# Mutating a minibinder against ribosomal protein L26

The starting design is a 65-residue minibinder that lays two helices against ribosomal protein L26 from Hexamitidae. All structures and outcomes here are computed rather than measured, so every statement about binding is a prediction drawn from a modelled interface.

Target sequence, possibly a single domain: MKLNPAVTSSRRKCRKAYFTASSAERAKVMSSRLSKELREKHGVKTMPIRKGDVVKIMCGSHKTTTGKVTEVRRRDYKVIIEGVNQKSHNASARAAPYPIHPSNCIIQELSLDENRQKIINRRSKK

Starting design: HHEFEEMAKEAVEMIEDQGEILIEIIVLIIENAGGDVERALRKIEFYINMFIMNSIELIRGVLSQ

Predicted structure:
């Protein structure tokens, strides 16, 4: 049935590119700019953001806030940063996280391990 | 005035870096298209829209100061 392939292709748009994104595409999309110091030290301008990285927020109500990444939400292309929460009118101890897009963050400190260092070495311009 | 100009420059630099990433993503999509042109174009459209939305958020942060 020739009609089914065309309809199926149209329907796939609703699942969005991130559903079918390759590992390489996702790594690039989920990347943040390194601080000036880190760029000079490592010779890399951007890195895929990771749990444990310390980042500075560059937009929104939390602009200039620095915090540690506690979760990477690949489906929403967002990260959760420690201490970055939505304002709550009620249960003040129960703050909902405010997700941030990695492109609006600058990595201040990289969470390093052997594998990540290998990635940095491969991408380095030095 | 002066602070505004510096914040605008910083935002533009971040947008430029994201634009370089977008170009790399587009290249990857084209290289891996495998003849499925419509799927490749839909992917490219999605990433371009994401880039635009993120860029607007950075500029909004400058203009809201």
């Amino acid at each position: 049935m020739k009609l089914n392939p065309a309809v199926t292709s149209s329907r796939r748009k609703c699942r969005k590119a991130y559903f079918t994104a390759s590992s390489a595409e996702r790594a690039k999309v989920m990347s943040s700019r390194l601080s000036k110091e880190l760029r000079e030290k490592h010779g890399v301008k951007t890195m895929p953001i990771r749990k444990g990285d310390v980042v500075k927020i560059m937009c929104g109500s939390h602009k200039t806030t620095t915090g540690k990444v506690t979760e990477v939400r690949r489906r929403d292309y967002k990260v959760i940063i420690e201490g970055v929460n939505q304002k709550s009118h009620n249960a003040s101890a129960r703050a909902a996280p405010y997700p941030i897009h990695p492109s609006n963050c600058i990595i201040q400190e990289l969470s390093l391990d052997e594998n990540r260092q290998k990635i940095i070495n491969r991408r380095s311009k030095k | 005035h002066h602070e505004f100009e510096e914040m605008a420059k910083e935002a533009v630099e971040m947008i430029e870096d994201q634009g370089e990433i977008l170009i790399e993503i587009i290249v990857l999509i084209i290289e891996n298209a495998g003849g499925d042109v419509e799927r490749a174009l839909r992917k490219i459209e999605f990433y371009i829209n994401m880039f635009i939305m993120n860029s607007i958020e950075l500029i909004r942060g400058v203009l809201s100061q």

Target residues are always marked as such, and all others belong to the binder. On helix 1, Glu13, Asp17, Glu20 and Glu24 form an acidic stripe that makes salt bridges with target Arg33, Lys45 and Lys28. Alongside it runs a nonpolar row of Met14, Ile21, Ile25 and Leu28. On helix 2, Phe46 and Met50 lie against target Tyr77, while Asn54 hydrogen-bonds to target His101 and Ser103.

Each mutant is compared with the current lead, which at first is the starting design.

## K9R

What happens when Lys9 on helix 1 becomes arginine?

Result: The predicted effect is neutral, and the starting design remains the current lead. Neither side chain keeps a lasting contact with the target, and the charge is unchanged. Elsewhere, Arg42 gains a contact with target Tyr18, with no evident benefit.

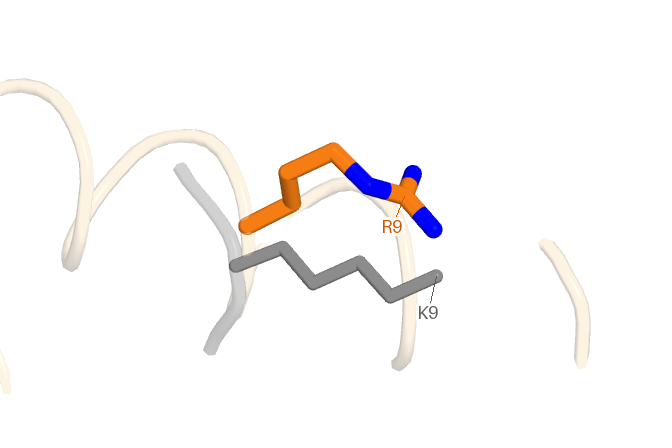
K9R, with no target residue near enough to draw; close-ups show the old side chain in gray, the new one in orange and target residues in blue. In every panel, a dashed line is a polar contact in that particular model; the discussion ignores those that don't recur across predictions.

## E24M+E45N+N54P

How does the binder fare with methionine at 24 on helix 1, plus asparagine at 45 and proline at 54 on helix 2?

Result: The predicted effect is strongly negative, and the mutant has no reliable placement on the target. In the current lead, Glu24 pairs with target Lys28, Asn54 hydrogen-bonds to target His101 and Ser103, and Glu45 has no regular partner. Methionine cannot form the salt bridge, and proline may both remove the hydrogen bonds and distort the helix.

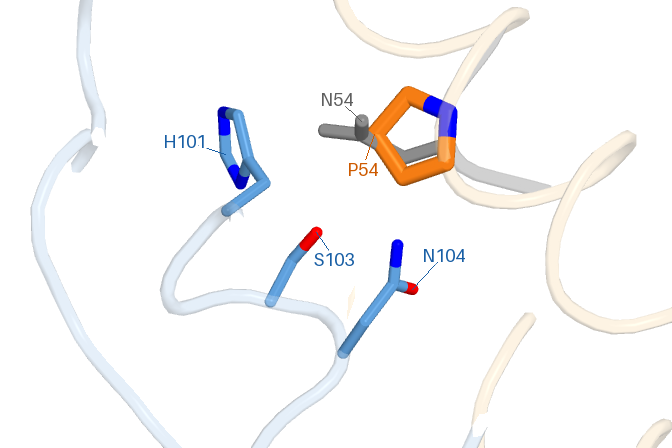
N54P, overlaid on the earlier pose, with target His101, Ser103 and Asn104.

## E13L+I21H+I29M

What follows from placing leucine at 13, histidine at 21 and methionine at 29, all on helix 1?

Result: A large negative effect is predicted, with no convincing bound arrangement. Leucine removes the charge that pairs Glu13 with target Arg33. Histidine puts a polar ring where Ile21 rests against target Lys28 and Thr46. Either seems a likelier cause than the loss of Ile29, which only grazes target Glu25.

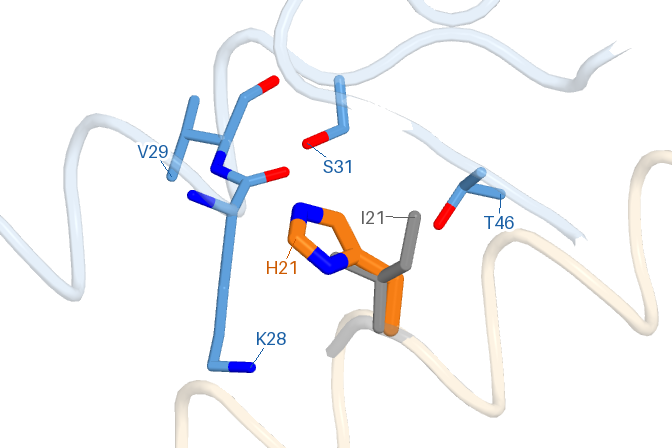
I21H, overlaid on the earlier pose, with target Lys28, Val29, Ser31 and Thr46.

## E13K+D17W+K43Y

What if helix 1 takes lysine at 13 and tryptophan at 17, while helix 2 takes tyrosine at 43?

Result: The prediction is sharply negative, and the binder's position becomes uncertain. All three original residues form salt bridges: Glu13 with target Arg33, Asp17 with target Arg33 and Lys45, and Lys43 with target Glu25. None of the replacements can keep those pairings, and Lys13 probably repels the target's arginine.

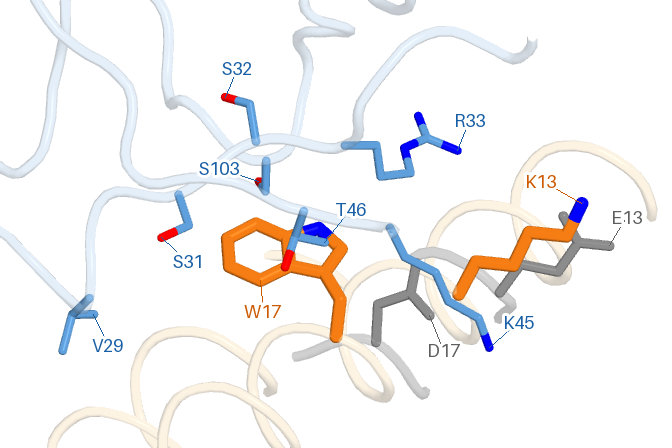
D17W and E13K, with target residues including Arg33, Lys45 and Thr46.

## M7E

What does glutamate do in place of Met7, near the start of helix 1?

Result: The predicted effect is positive, and this mutant becomes the current lead. Met7 only brushes target Lys63, whereas Glu7 forms a salt bridge with it. The gain probably comes from giving that positive charge a complementary partner. M7E is carried forward.

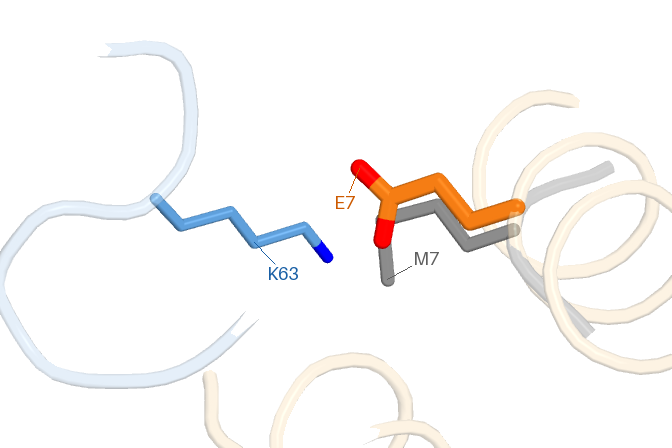
M7E beside target Lys63.

## R39K+F46E+E57A

How does helix 2 respond to lysine at 39, glutamate at 46 and alanine at 57?

Result: This combination has a strongly negative predicted effect. Arg39 lies against target Tyr18 and hydrogen-bonds to it, and Phe46 rests on target Tyr77, but neither replacement holds a contact. Tyr47 also loses its packing against target Glu25, while Ala57 still touches target Cys59. Letting go of the two target tyrosines is a plausible cause, though no mutation is isolated.

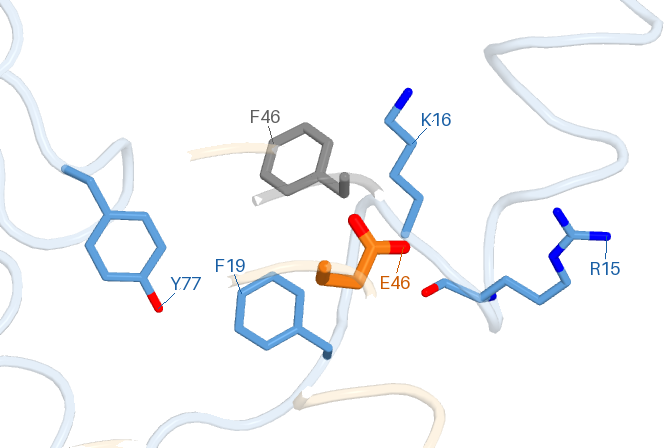
F46E with target Arg15, Lys16, Phe19 and Tyr77.

## E20W+R39V+N54T

What comes of tryptophan at 20 on helix 1, with valine at 39 and threonine at 54 on helix 2?

Result: The effect on predicted binding is heavily negative, and no dependable complex emerges. Tryptophan cannot replace the salt bridge from Glu20 to target Lys45, nor valine the hydrogen bond from Arg39 to target Tyr18. Threonine is polar, but may be too short to reach target His101 and Ser103 as Asn54 does.

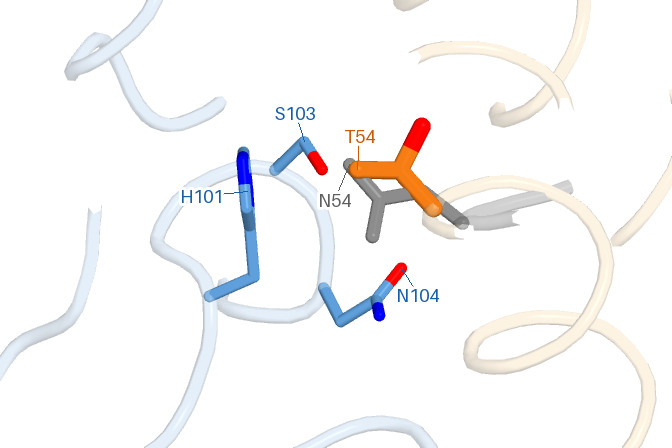
N54T, overlaid on the earlier pose, with target His101, Ser103 and Asn104.

## Q18L+I21L+E24D

What is the effect of leucines at 18 and 21 and aspartate at 24 on helix 1?

Result: It is predicted to be strongly negative, leaving the binding mode unresolved. Gln18 hydrogen-bonds to the backbone of target Ser103, which a leucine side chain cannot do. Ile21 and Glu24 both lie against target Lys28, with Glu24 adding a salt bridge. Their replacements keep the chemistry but change branching or reach, which may spoil the fit.

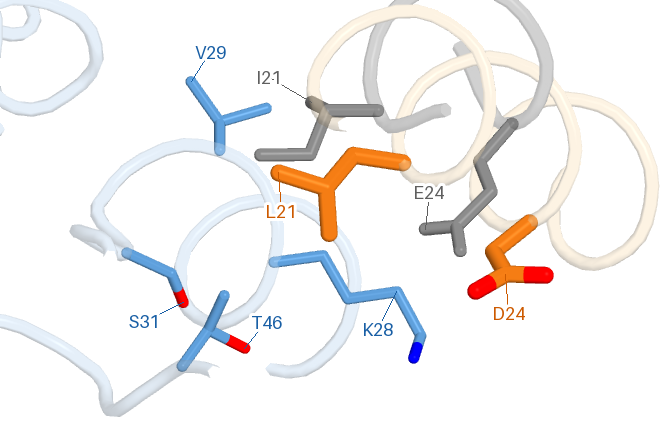
I21L and E24D with target Lys28, Val29, Ser31 and Thr46.

## E10L+I56L+G61A

What if helix 1 takes leucine at 10, while helix 2 takes leucine at 56 and alanine at 61?

Result: A large positive effect is predicted, and all three mutations join M7E in the current lead. Glu10 lies against target Met58, whereas Leu10 meets target Ile106, a good nonpolar match. Ala61 keeps the backbone hydrogen bond that Gly61 makes to target Lys63 and adds packing against target Cys59 and Lys63. Alanine also favors a helix more than glycine does.

Position 56 has no lasting target contact before or after, and Glu13 loses a backbone hydrogen bond to target Arg33. Better nonpolar packing and a steadier helix may explain the gain, but the credit cannot be divided among the three.

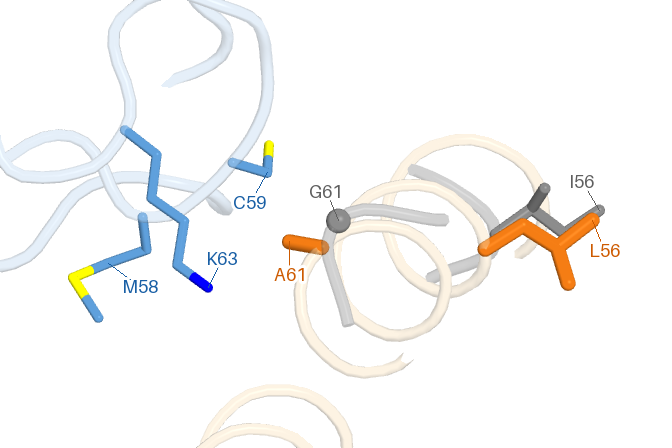
G61A and I56L with target Met58, Cys59 and Lys63.

## E13K

What happens when Glu13 on helix 1 becomes lysine, with no other mutation?

Result: The predicted effect is severely negative, and the binder no longer settles into a clear position. Glu13 forms a salt bridge with target Arg33, so lysine likely turns attraction into repulsion. This mutation may also account for much of the decline in E13K+D17W+K43Y.

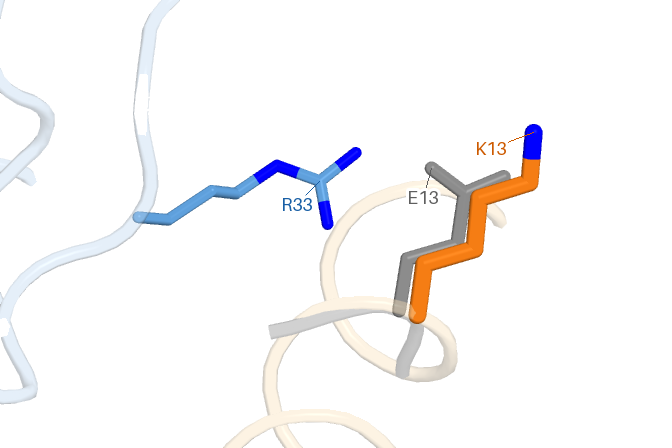
E13K, overlaid on the earlier pose, with target Arg33.

## E7M+E20R+A61V

How does the binder fare with methionine at 7 and arginine at 20 on helix 1, plus valine at 61 on helix 2?

Result: The prediction is strongly negative, with no trustworthy placement. Met7 gives up the charge that pairs with target Lys63, and Arg20 puts a positive charge where Glu20 pairs with target Lys45. Valine may be too bulky where Ala61 fits against target Cys59 and Lys63. Any of these could contribute.

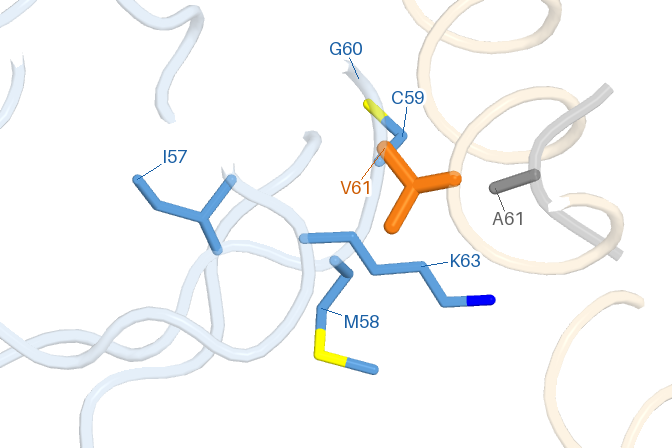
A61V, overlaid on the earlier pose, with target residues including Met58, Cys59 and Lys63.

## N54H

What does histidine do in place of Asn54 on helix 2?

Result: This single mutation has a large negative predicted effect, and the modelled complex becomes unreliable. In the current lead, Asn54 hydrogen-bonds to target His101 and sits against both it and target Ser103. Histidine can also form hydrogen bonds, so the trouble probably lies in the size or geometry of its ring.

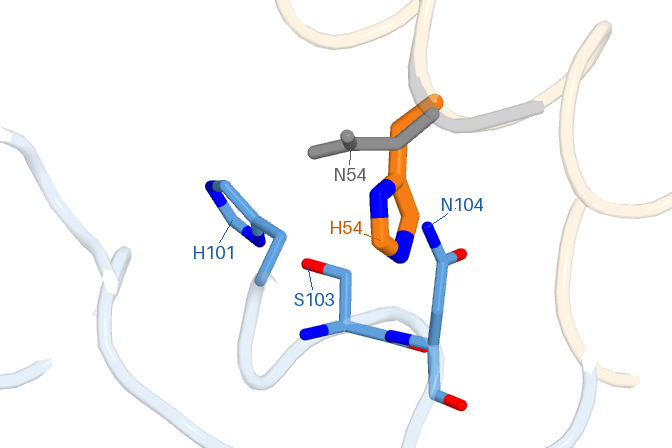
N54H, overlaid on the earlier pose, with target His101, Ser103 and Asn104.

## E13R+N32D+N54H

What follows when arginine at 13 and aspartate at 32 on helix 1 accompany histidine at 54?

Result: Again the predicted effect is strongly negative, without a well-defined bound position. N54H alone already produces such a loss, and Arg13 would face the like charge of target Arg33. Asn32 only skims target Ala21, and the part played by its mutation cannot be separated out.

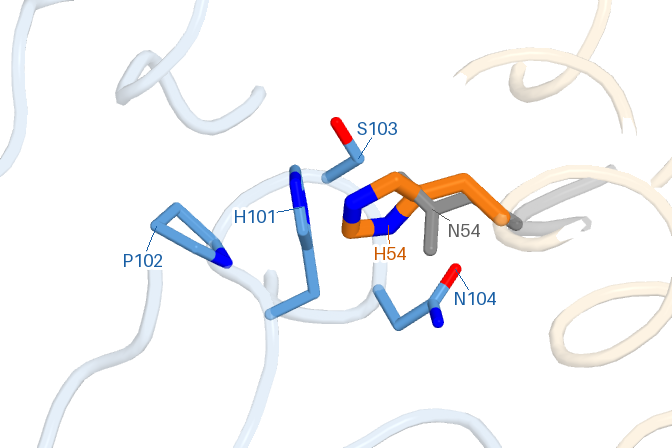
N54H, overlaid on the earlier pose, with target His101, Pro102, Ser103 and Asn104.

## E24I

What comes of exchanging Glu24 on helix 1 for isoleucine?

Result: A sharply negative effect is predicted, and the binder cannot be placed with confidence. Glu24 both lies along target Lys28 and pairs with its charge. Isoleucine offers only nonpolar contact, which suggests that the salt bridge matters. The earlier mutants containing E24M and E24D fit a need for both charge and reach, though each carries other mutations.

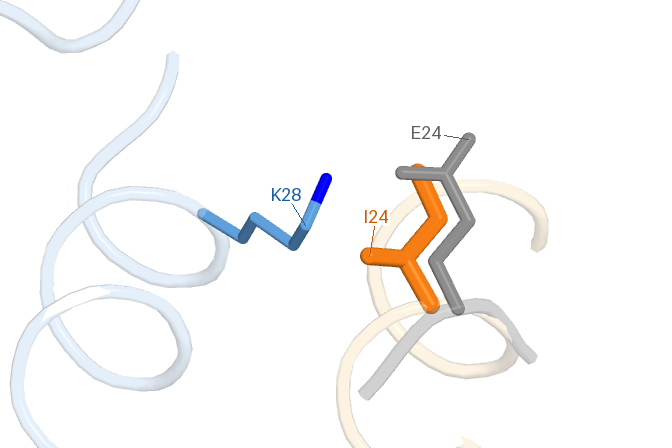
E24I, overlaid on the earlier pose, with target Lys28.

## I21Q+L28M+M50E

What if helix 1 carries glutamine at 21 and methionine at 28, and helix 2 carries glutamate at 50?

Result: The predicted effect is negative by a wide margin. Ile21 sits against target Lys28 and Thr46, but Gln21 only brushes these and target Ser31. Met50 rests on target Tyr77 and His101, but Glu50 scarcely reaches the histidine. Met28 keeps the leucine's contacts with target Ala24 and Lys28 and adds target Glu25.

Elsewhere, Asp17 loses a salt bridge with target Arg39, and Asn54 loses its packing against target Ser103. The polar replacements at 21 and 50 probably loosen the interface.

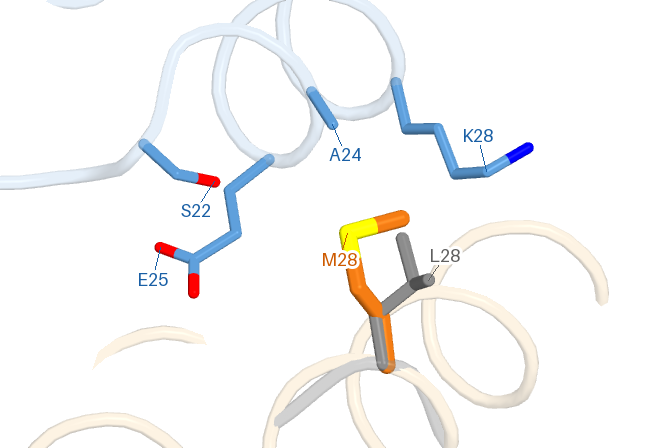
L28M, with the old binder overlaid on the new pose, beside target Ser22, Ala24, Glu25 and Lys28.

## E57M

What happens when Glu57 on helix 2 becomes methionine?

Result: The prediction is heavily negative, and no clear bound arrangement remains. Glu57 lies against target Cys59 without a salt bridge, and methionine could in principle do the same. The contacts do not explain this loss.

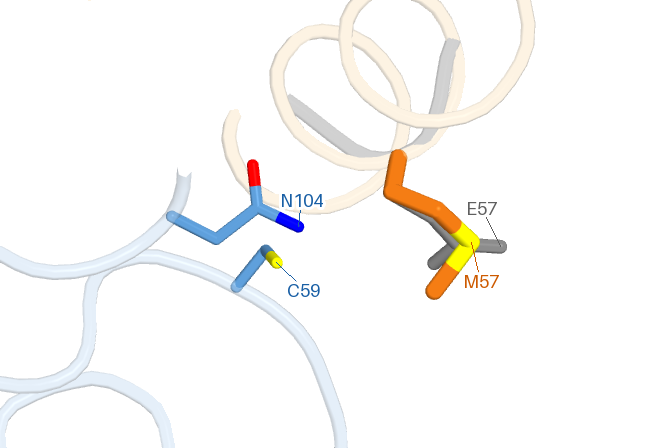
E57M, overlaid on the earlier pose, with target Cys59 and Asn104.

## E13T+N32D+E57D

How does the binder respond to threonine at 13 and aspartate at 32 on helix 1, plus aspartate at 57 on helix 2?

Result: Together they have a strongly negative predicted effect, leaving the binder's placement in doubt. Threonine cannot keep the Glu13 salt bridge with target Arg33, which is one likely cause. Asp32 adds a charge near target Ala21 and Asp57 shortens the side chain beside target Cys59, but their individual effects are unknown.

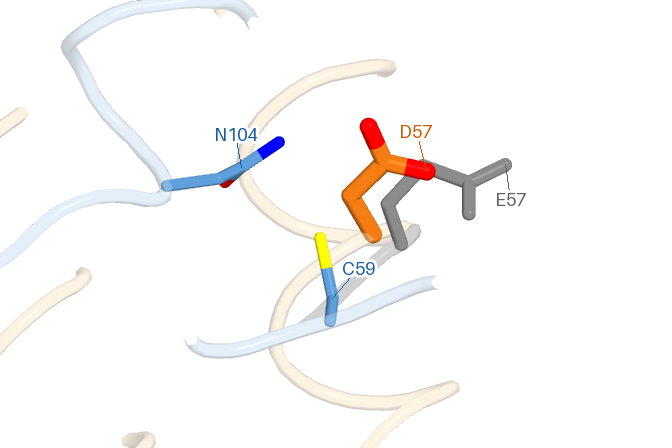
E57D, overlaid on the earlier pose, with target Cys59 and Asn104.

## M14L+I25L+E57D

What is the effect of leucines at 14 and 25 on helix 1, with aspartate at 57 on helix 2?

Result: The predicted effect is large and negative. Leu14 keeps the methionine's contacts with target Met58 and Ile106 but trades target Asn104 for target Arg33. Leu25 and Asp57 retain their predecessors' partners.

Elsewhere, Leu10 gains packing with target Met58 and Lys43 with target Glu25. However, Asp17 loses its salt bridge with target Arg39, Ile21 leaves target Thr46, and Leu28 leaves target Lys28. Small changes in shape appear to shift how helix 1 sits.

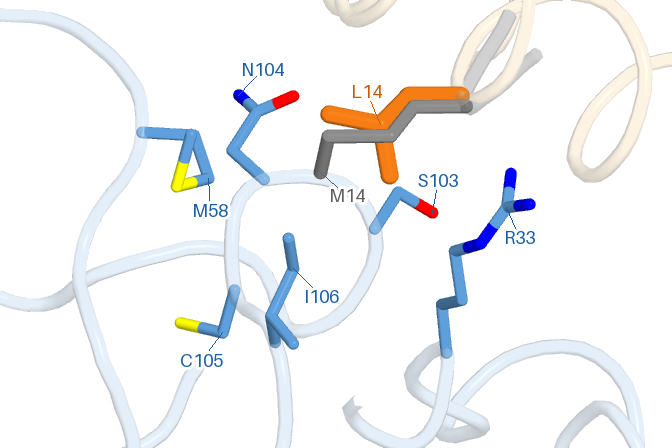
M14L with target residues including Arg33, Met58, Asn104 and Ile106.

## The final design

The best design overall is M7E+E10L+I56L+G61A. Its interface is confidently modelled, and its predicted binding is far better than that of the starting design.

Final sequence: HHEFEEEAKLAVEMIEDQGEILIEIIVLIIENAGGDVERALRKIEFYINMFIMNSLELIRAVLSQ

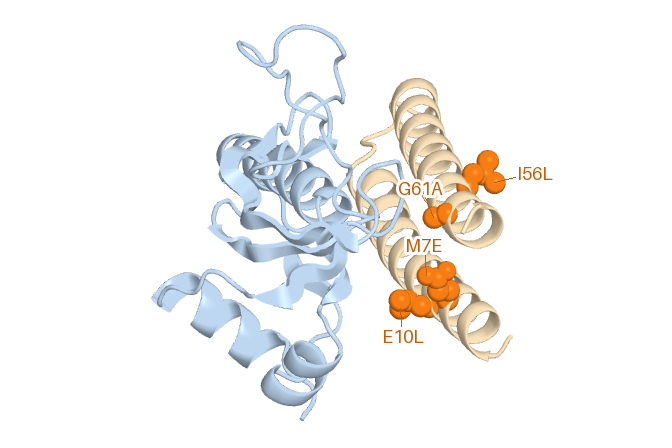
The whole final complex, with the target in pale blue, the binder in pale orange and side chains that differ from the start as orange spheres.

## What this target wants from a binder

The predictions favor acidic side chains along helix 1, facing the target's positive charges. Glu7 pairs with target Lys63, Glu13 with target Arg33, Asp17 with target Arg33 and Arg39, Glu20 with target Lys45, and Glu24 with target Lys28. Single mutations support positions 7, 13 and 24, while the evidence for 17 and 20 comes from combinations.

Beside these charges, the models favor closely fitting nonpolar residues: Leu10 and Met14 at target Ile106, Ile21, Ile25 and Leu28 around target Lys28, Phe46 and Met50 at target Tyr77, and a small Ala61 at target Cys59 and Lys63. These preferences all rest on combined mutations. Helix 2 also does best with a compact, hydrogen-bonding Asn54 at target His101, and with Glu57, for reasons that remain unclear.

The predictions argue against removing or reversing the paired acidic charges, putting polar groups into the nonpolar contacts, or placing a ring at position 54. Even swaps between similar side chains call for caution, since the modelled interface appears to depend on length and branching as well as chemistry.